# Designing a minibinder against acyl-CoA thioester hydrolase

The surface this binder covers on its target, an acyl-CoA thioester hydrolase from Pseudomonadota, consists of a β-strand, part of a nearby helix and the adjoining loops. Every structure and binding effect described here is inferred by computation, and none has been measured.

Target sequence: MIYSYETRIYYQDTDAGGIVYHANYLAIAERARTEALREMGAPHAEMVAEYGVMFVVHRVNLHYQRPARIDEVVRVETEFVEIGGASVTLRQKFFRDSDSLAVLDLGLGCARVSDGRATRIPRDWARRLKV

Starting binder, 63 residues: MSKLIVAISPYGDYIEVILQADNQLTILLPKGGYEKVRISEFEVEVRDLNDGKEVEVKIERLN

Modelled complex:
Amino acid sequence: MIYSYETRIYYQDTDAGGIVYHANYLAIAERARTEALREMGAPHAEMVAEYGVMFVVHRVNLHYQRPARIDEVVRVETEFVEIGGASVTLRQKFFRDSDSLAVLDLGLGCARVSDGRATRIPRDWARRLKV
Amino acid sequence: MSKLIVAISPYGDYIEVILQADNQLTILLPKGGYEKVRISEFEVEVRDLNDGKEVEVKIERLN
């Protein structure tokens, strides 16, 4: 299942130098996957509140291909590639119309908020992620 | 936990890669270049993949 998220690039999404502005793809990706989790019926904030556990990023591979500039619209396609007992593998692709801007491969772990120790994804949430 | 911001932009014959966490590092990556740096709790690799046209950034959080 592929989830879609669109956002316009605002001044604060780019570096402020007055020469060339480029979007911070990692920040946009985080918003996109937060919305994807909401659409799946597995909203991240509810998992944190209910179980005291959260997803943390352990690994990123960002293949940056083209810039996104201020006032352009970027579409992010999010795919949950693999759901493990305590891990999630995602791929997020960034587009401007049909142009590929970046590809992000992401490894998430699940950790307890109280001490940061690795833990299992709650069974109820794992089912919502189609594990 | 620190957050890491990555900004990539062209800069003459180089690609400028700015990493920001608790502090800031700037990398000027030449064509075909590769850099591996540490910033805060992150190890970051940056590689030019296509004669300055594409950049691969790999990030690993170090515990």
């Amino acid at each position: 299942m592929i989830y879609s998220y669109e956002t316009r690039i605002y001044y604060q999404d780019t570096d402020a130098g007055g020469i060339v502005y480029h979007a911070n793809y990692l920040a946009i990706a985080e918003r996109a996957r937060t919305e994807a989790l909401r659409e799946m019926g597995a909203p991240h904030a509810e998992m944190v509140a209910e179980y005291g556990v959260m997803f943390v990023v352990h690994r990123v591979n960002l293949h940056y291909q083209r810039p996104a500039r201020i006032d352009e619209v970027v579409r992010v396609e999010t795919e949950f590639v693999e759901i493990g007992g305590a891990s999630v593998t995602l791929r997020q692709k960034f587009f401007r119309d049909s142009d590929s801007l970046a590809v992000l491969d992401l490894g998430l772990g699940c950790a307890r908020v109280s001490d940061g120790r690795a833990t299992r994804i709650p069974r109820d949430w794992a089912r919502r992620l189609k594990v | 936990m620190s957050k890491l911001i990555v900004a990539i932009s062209p800069y003459g014959d180089y690609i400028e890669v700015i990493l920001q966490a608790d502090n800031q590092l700037t990398i000027l990556l030449p064509k075909g270049g590769y850099e591996k740096v540490r910033i805060s709790e992150f190890e970051v690799e940056v590689r030019d993949l296509n004669d300055g046209k594409e950049v691969e950034v790999k990030i690993e959080r170090l515990n």

The target's strand runs from Val56 to Tyr64 and leads into a loop bearing Gln65 and Pro67. Another loop, Tyr21 to Asn24, precedes the helix that carries Tyr25 and Leu26. Each mutant is made from the best design so far and compared with it.

## The binder's sixth and first strands

What happens when binder Glu56, in strand 6, changes to Gly? The starting design has no reliable placement on the target, so its contacts are unknown.

Prediction: The substitution is expected to hurt and is dropped. Placement remains uncertain, though flexible glycine may weaken the strand.

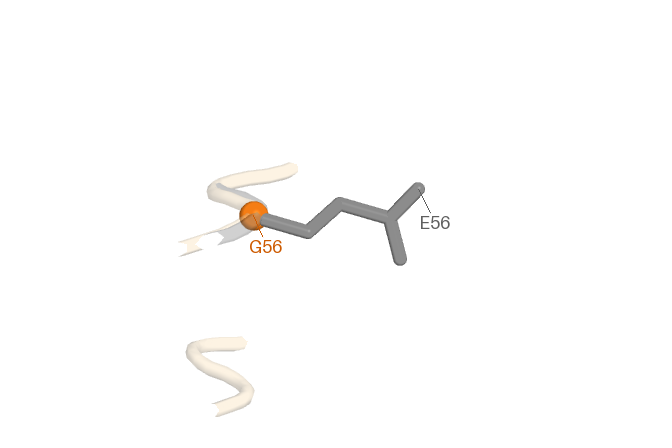
Glu56 to Gly, with the old binder overlaid on the new pose, the old side chain gray and the new one orange; target residues, blue in close-ups, are too distant to appear here. These views use one predicted model apiece and draw its polar contacts as dashes; only those that persist from model to model count as bonds in the text.

How does binder Ile59 to Leu fare, at another strand 6 position with unknown contacts?

Prediction: This is expected to hurt, so Ile59 stays. No dependable pose explains why, but β-branched isoleucine generally suits strands better than leucine.

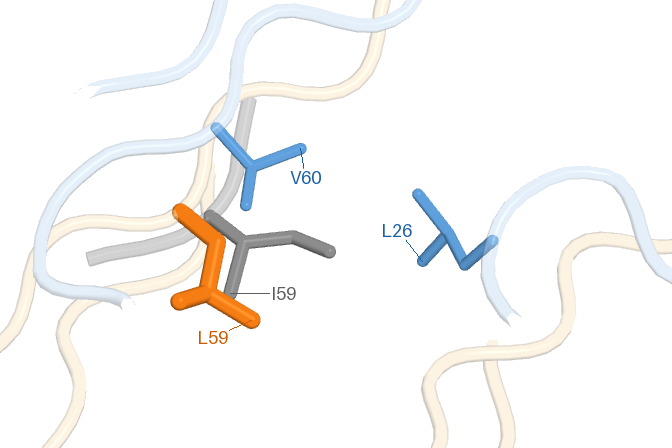
Ile59 to Leu, with target Leu26 and Val60.

What about binder Ile5 to Leu and Ile8 to Asn in strand 1, with Leu49 to Gly in strand 5? None has known contacts.

Prediction: Together they are expected to hurt and are discarded. The pose is still unresolved, and no single substitution can be blamed.

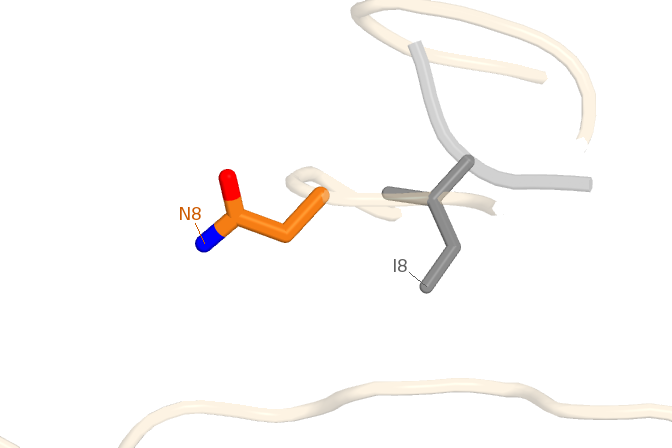
Ile8 to Asn, with the old binder overlaid on the new pose and no target residue near enough to draw.

Does binder Lys58 to Leu matter? This strand 6 lysine also has no assignable partner.

Prediction: Little difference is expected, and the binder still lacks a clear placement. Lys58 stays.

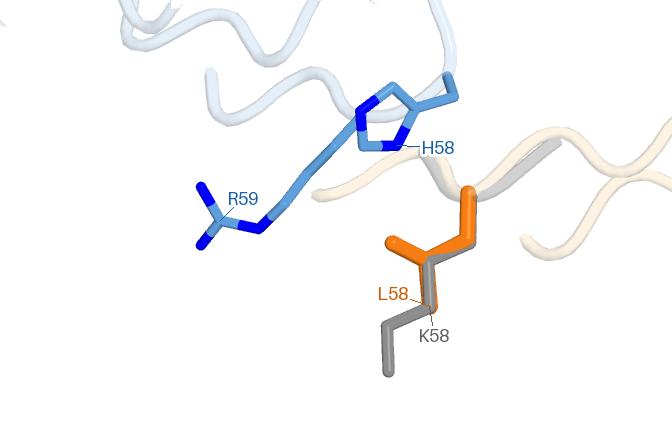
Lys58 to Leu, with target His58 and Arg59 and the old binder overlaid on the new pose.

What follows from binder Leu4 to Phe in a loop, Ile8 to Met in strand 1 and Glu54 to Asp in strand 6, again with no known contacts?

Prediction: The combination is expected to hurt, leaving the start as the best design so far. There are no trustworthy contacts to explain the result.

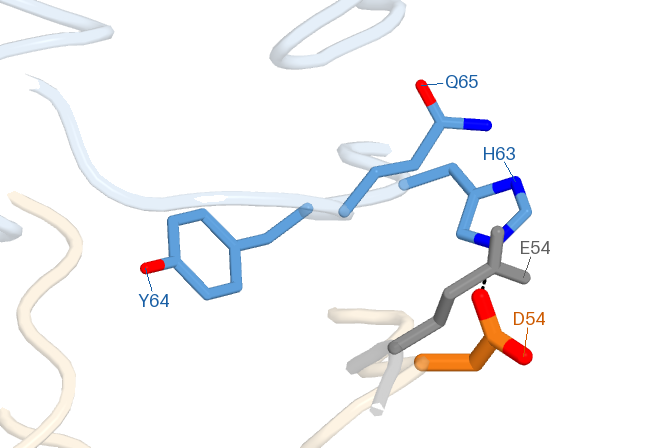
Glu54 to Asp, with target His63, Tyr64 and Gln65.

## Along the target's strand

What is the effect of binder Val55 to Ala, which shortens a strand 6 side chain whose contacts are unknown?

Prediction: This substitution is expected to help and is carried forward. The binder now takes a defined pose, with a hydrogen bond between the backbones of Ala55 and target Tyr64. Valine has the same backbone groups, so the likely advantage is space: a smaller side chain may let the two strands meet.

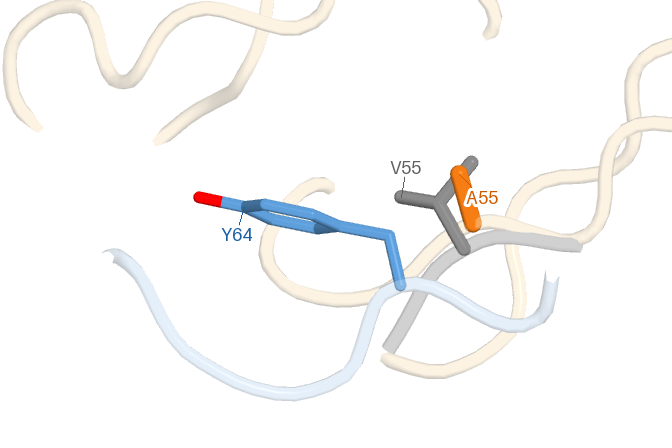
Val55 to Ala, with target Tyr64.

Binder Lys58 now rests against target Asn61. What does Lys58 to Ser do?

Prediction: Serine is expected to help and is kept. It forms a hydrogen bond with target Asn61, as binder Glu56 now does too. A short hydroxyl side chain probably suits this amide better than a long lysine. Leucine, which made no difference, has no polar side-chain group, although it was tried before the pose was defined.

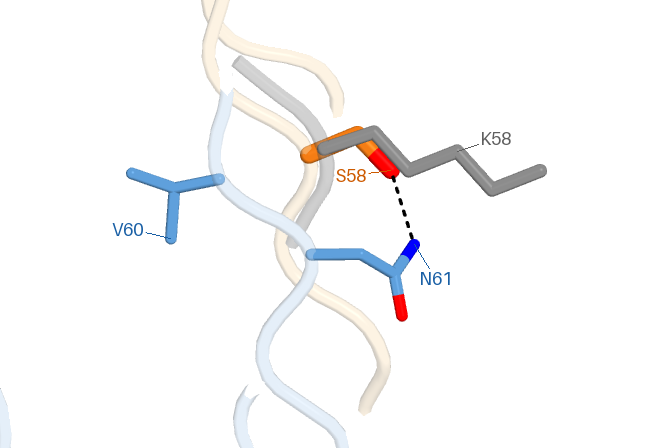
Lys58 to Ser, with target Val60 and Asn61.

## The target's loops and helix

Binder Pro10, in strand 1, lies against target His22 and Pro67. How does Pro10 to Glu compare?

Prediction: The mutant is expected to help binding and becomes the best design so far. Glu10 makes a hydrogen bond to target Tyr64, plausibly through the tyrosine hydroxyl, and binder Glu54 gains contact with target His63. Either could contribute.

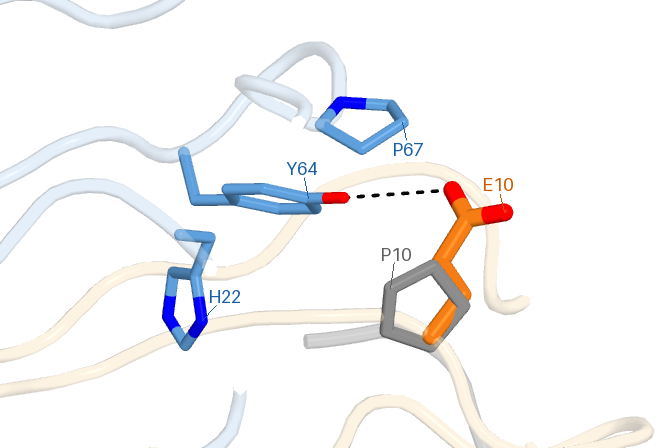
Pro10 to Glu, with target His22, Tyr64 and Pro67.

In binder strand 1, Ile5 touches target Asn24, Val6 bonds to the backbone of target Tyr25 and touches Leu26, and Glu10 bonds to target Tyr64. What comes of Ile5 to Ser, Val6 to Leu and Glu10 to Pro together?

Prediction: The set is expected to help, and all three are carried forward. Leu6 keeps valine's contacts, adds a backbone hydrogen bond to target Asn24 and reaches target Leu62. Ser5 only grazes target Asn24 and Leu26, while Pro10 trades the Tyr64 bond for contact with target Pro67. Binder Ile8 and Ser9 lose contact with target Leu62 and His22, respectively.

The longer leucine may bridge nonpolar groups on the target's helix and strand, but its effect is not isolated. Nor does this establish proline as the better residue at position 10, where glutamate was favored on its own.

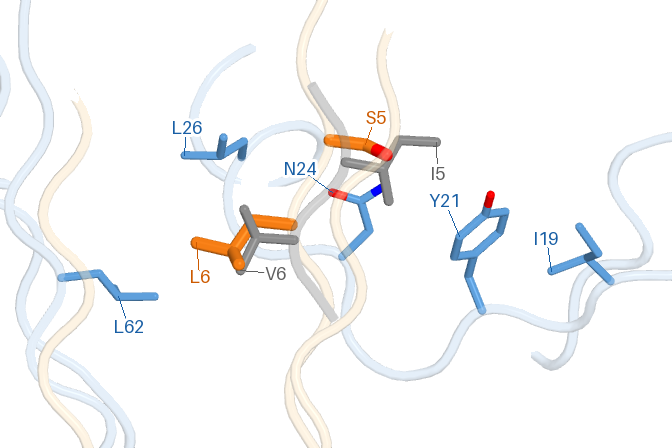
Val6 to Leu and Ile5 to Ser, with target Ile19, Tyr21, Asn24, Leu26 and Leu62.

Binder Leu6 now spans target Leu26 and Leu62. In strand 6, Lys53 brushes target Tyr64 and Gln65, and Val57 pairs with the backbone of target Leu62. What happens with Leu6 to Val, Lys53 to Tyr and Val57 to Ile?

Prediction: These are expected to hurt greatly, and none is kept. Val6 retains only the Leu26 contact, Tyr53 hardly reaches Gln65, and Ile57 preserves the backbone bond. Binder Leu4 and Ile8 lose target Leu26 and Tyr25, respectively, and Pro10 shifts from target Pro67 to Tyr64. The losses cluster around strand 1, suggesting that position 6 is involved.

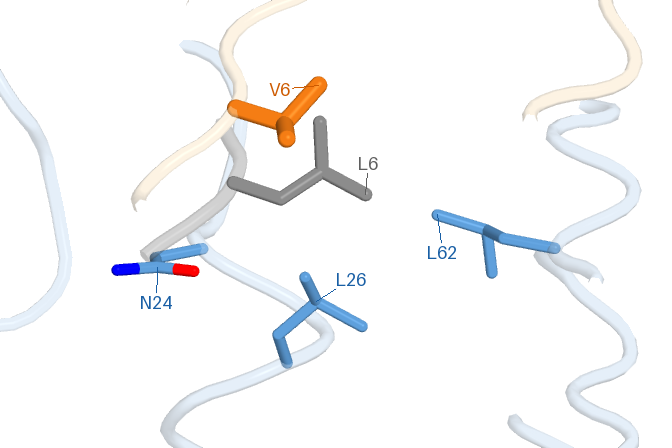
Leu6 to Val, with target Asn24, Leu26 and Leu62.

## Polar side chains and the interface rim

Binder Ile18, in strand 2, contacts target Tyr21. In strand 6, Glu54 bonds to target His63 and lies against both it and Gln65, while Glu60 skims target His58. How do Ile18 to Gly, Glu54 to Gly and Glu60 to Lys fare?

Prediction: They are expected to hurt and are set aside. Gly18 only grazes target Ala16, Gly17 and Ile19, Gly54 scarcely meets target Tyr64, and Lys60 still skims His58. Binder Ile15 loses target Tyr64, although Ser9 regains target His22. Removing two interacting side chains is a plausible cause, as is the added flexibility of glycine.

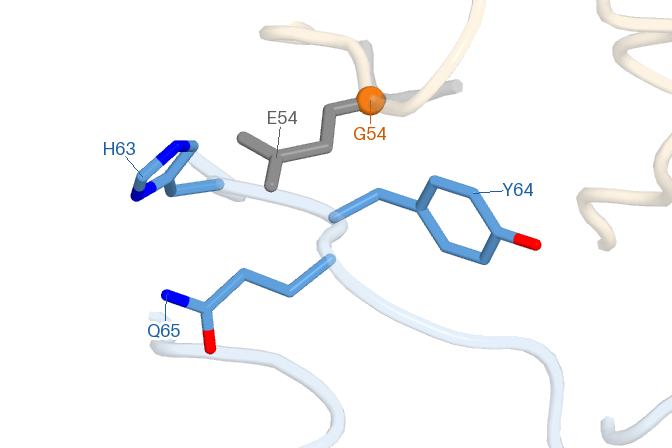
Glu54 to Gly, with target His63, Tyr64 and Gln65.

Binder Glu56 sits against target Asn61 and shares a hydrogen bond with it. What does Glu56 to Val do?

Prediction: Even alone, this substitution is expected to hurt badly, so Glu56 stays. Valine contacts target His63 instead, and binder Ala55 loses its packing against target Tyr64, while Ala7 gains target His22. A polar partner for Asn61 seems important here, and neither valine nor the earlier glycine supplies one.

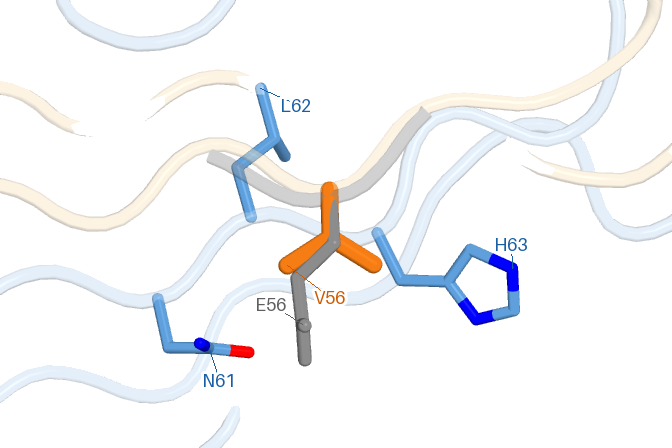
Glu56 to Val, with target Asn61, Leu62 and His63.

Binder Gln20, in strand 2, has no consistent contact with the target. What about Gln20 to Ala?

Prediction: It is expected neither to help nor to hurt, and is not adopted. Ala20 just brushes target Ala16, and binder Ser9 picks up target His22. This position probably contributes little to the interface.

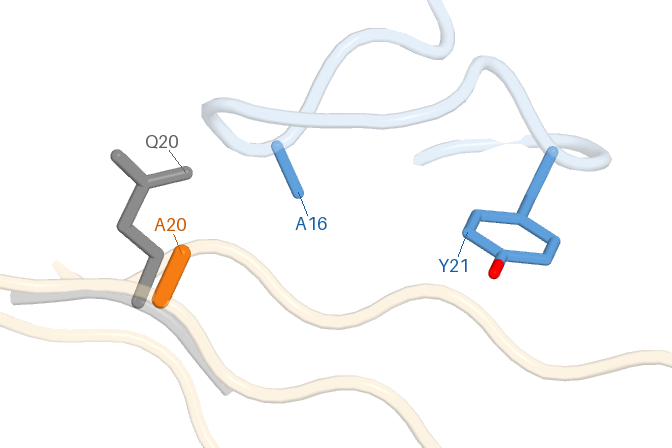
Gln20 to Ala, with target Ala16 and Tyr21.

## Between the target's helix and strand

Binder Leu6 contacts target Asn24, Tyr25, Leu26 and Leu62, Ser9 lightly touches target Tyr64, and Leu25 in strand 3 has no stable target partner. What results from Leu6 to Val, Ser9 to Val and Leu25 to Ala?

Prediction: The trio is expected to hurt severely and is dropped. Val6 keeps Tyr25 and Leu26 but loses Asn24 and Leu62. Val9 meets target His22, and Ala25 remains out of steady contact. Valine's shorter reach at position 6 is again a suspect, though trimming Leu25 could also disturb the binder's own fold.

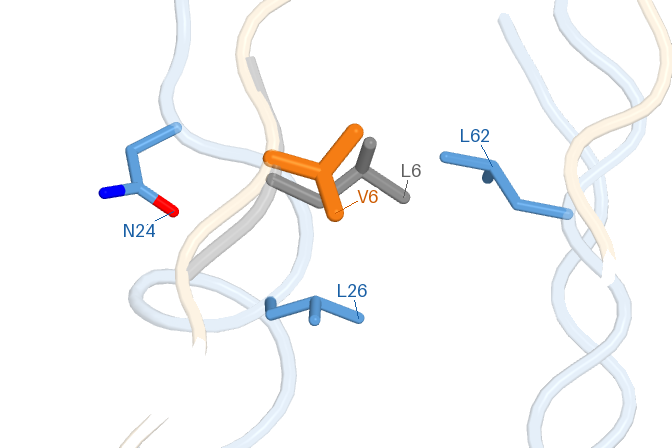
Leu6 to Val, with target Asn24, Leu26 and Leu62.

Binder Ile8 nestles against target Tyr25 and Tyr64. How does Ile8 to Pro compare?

Prediction: Proline is expected to hurt greatly, and Ile8 is retained. The binder can no longer be placed reliably. Proline lacks a backbone NH and restricts backbone shape, so it probably distorts strand 1 as well as removing isoleucine's fit against the tyrosines.

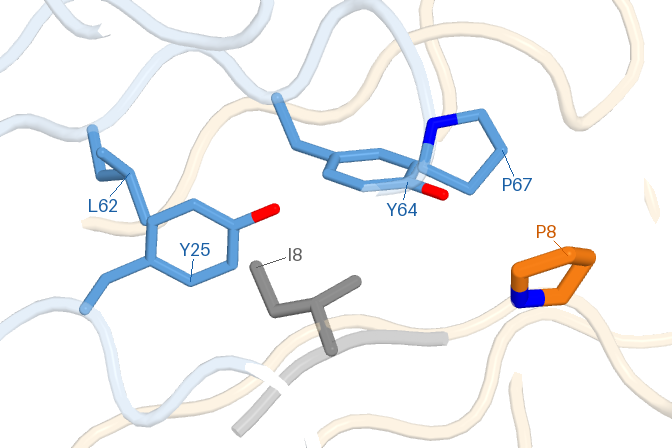
Ile8 to Pro, with the mutant overlaid on the earlier pose beside target Tyr25, Leu62, Tyr64 and Pro67.

What happens with binder Leu6 to Arg, Ile59 to Val and Arg61 to Leu? Leu6 lies against target Leu26 and Leu62. In strand 6, Ile59 and Arg61 touch and pair backbones with target Val60 and His58, respectively, and Arg61 also bonds to the backbone of target Val57.

Prediction: This mutant is expected to hurt binding sharply and is rejected. With no dependable pose, the cause is uncertain. A charge beside two target leucines could be costly, but so could the changes in strand 6.

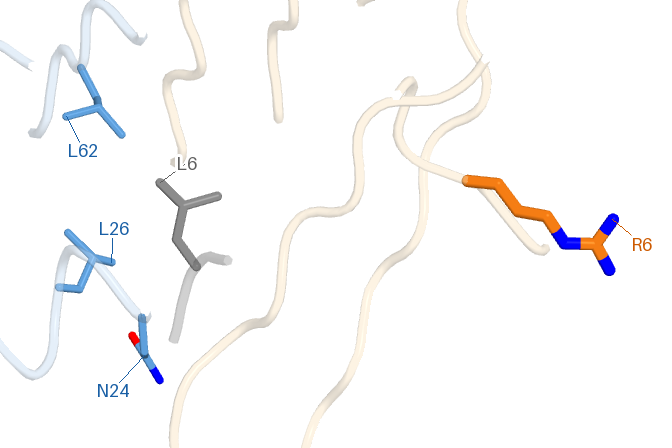
Leu6 to Arg, with the mutant overlaid on the earlier pose beside target Asn24, Leu26 and Leu62.

## The whole interface

The best design overall carries Ile5 to Ser, Val6 to Leu, Val55 to Ala and Lys58 to Ser, with position 10 back at its original proline. It is predicted to bind far better than the start, and its interface is modelled with confidence.

Final sequence: MSKLSLAISPYGDYIEVILQADNQLTILLPKGGYEKVRISEFEVEVRDLNDGKEAEVSIERLN

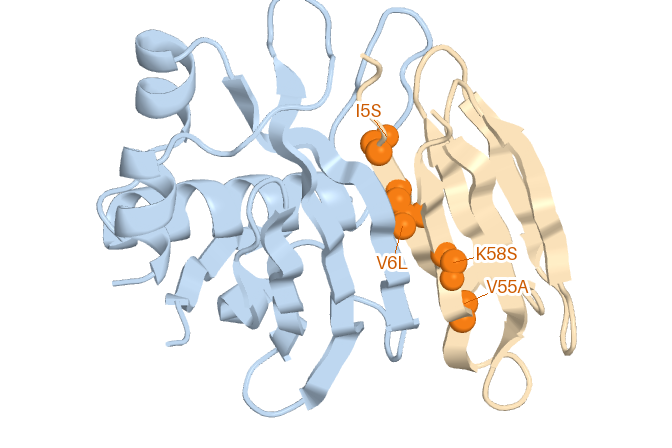
The final complex, with the target pale blue, the binder pale orange and side chains that differ from the start as orange spheres.

The predictions favor a binder strand paired with the target's strand: Ala55, Val57, Ile59 and Arg61 make backbone hydrogen bonds to target Tyr64, Leu62, Val60 and His58, respectively. Single substitutions support a small side chain at binder position 55 and polar partners for target Asn61, with glutamate at 56 and serine at 58. Binder Glu54 adds a hydrogen bond to target His63.

Beside the helix, the predictions favor sizeable nonpolar side chains: binder Leu6 reaching target Leu26 and Leu62, and Ile8 against target Tyr25 and Tyr64. The case for Leu6 is consistent but rests on combined substitutions. Binder Leu4, Ile15 and Ile18 extend the packing to target Leu26, Tyr64 and Tyr21.

The predictions argue against valine at binder positions 55 and 56 and proline at 8. More tentatively, they disfavor glycine within the strands and a shorter or charged side chain at position 6.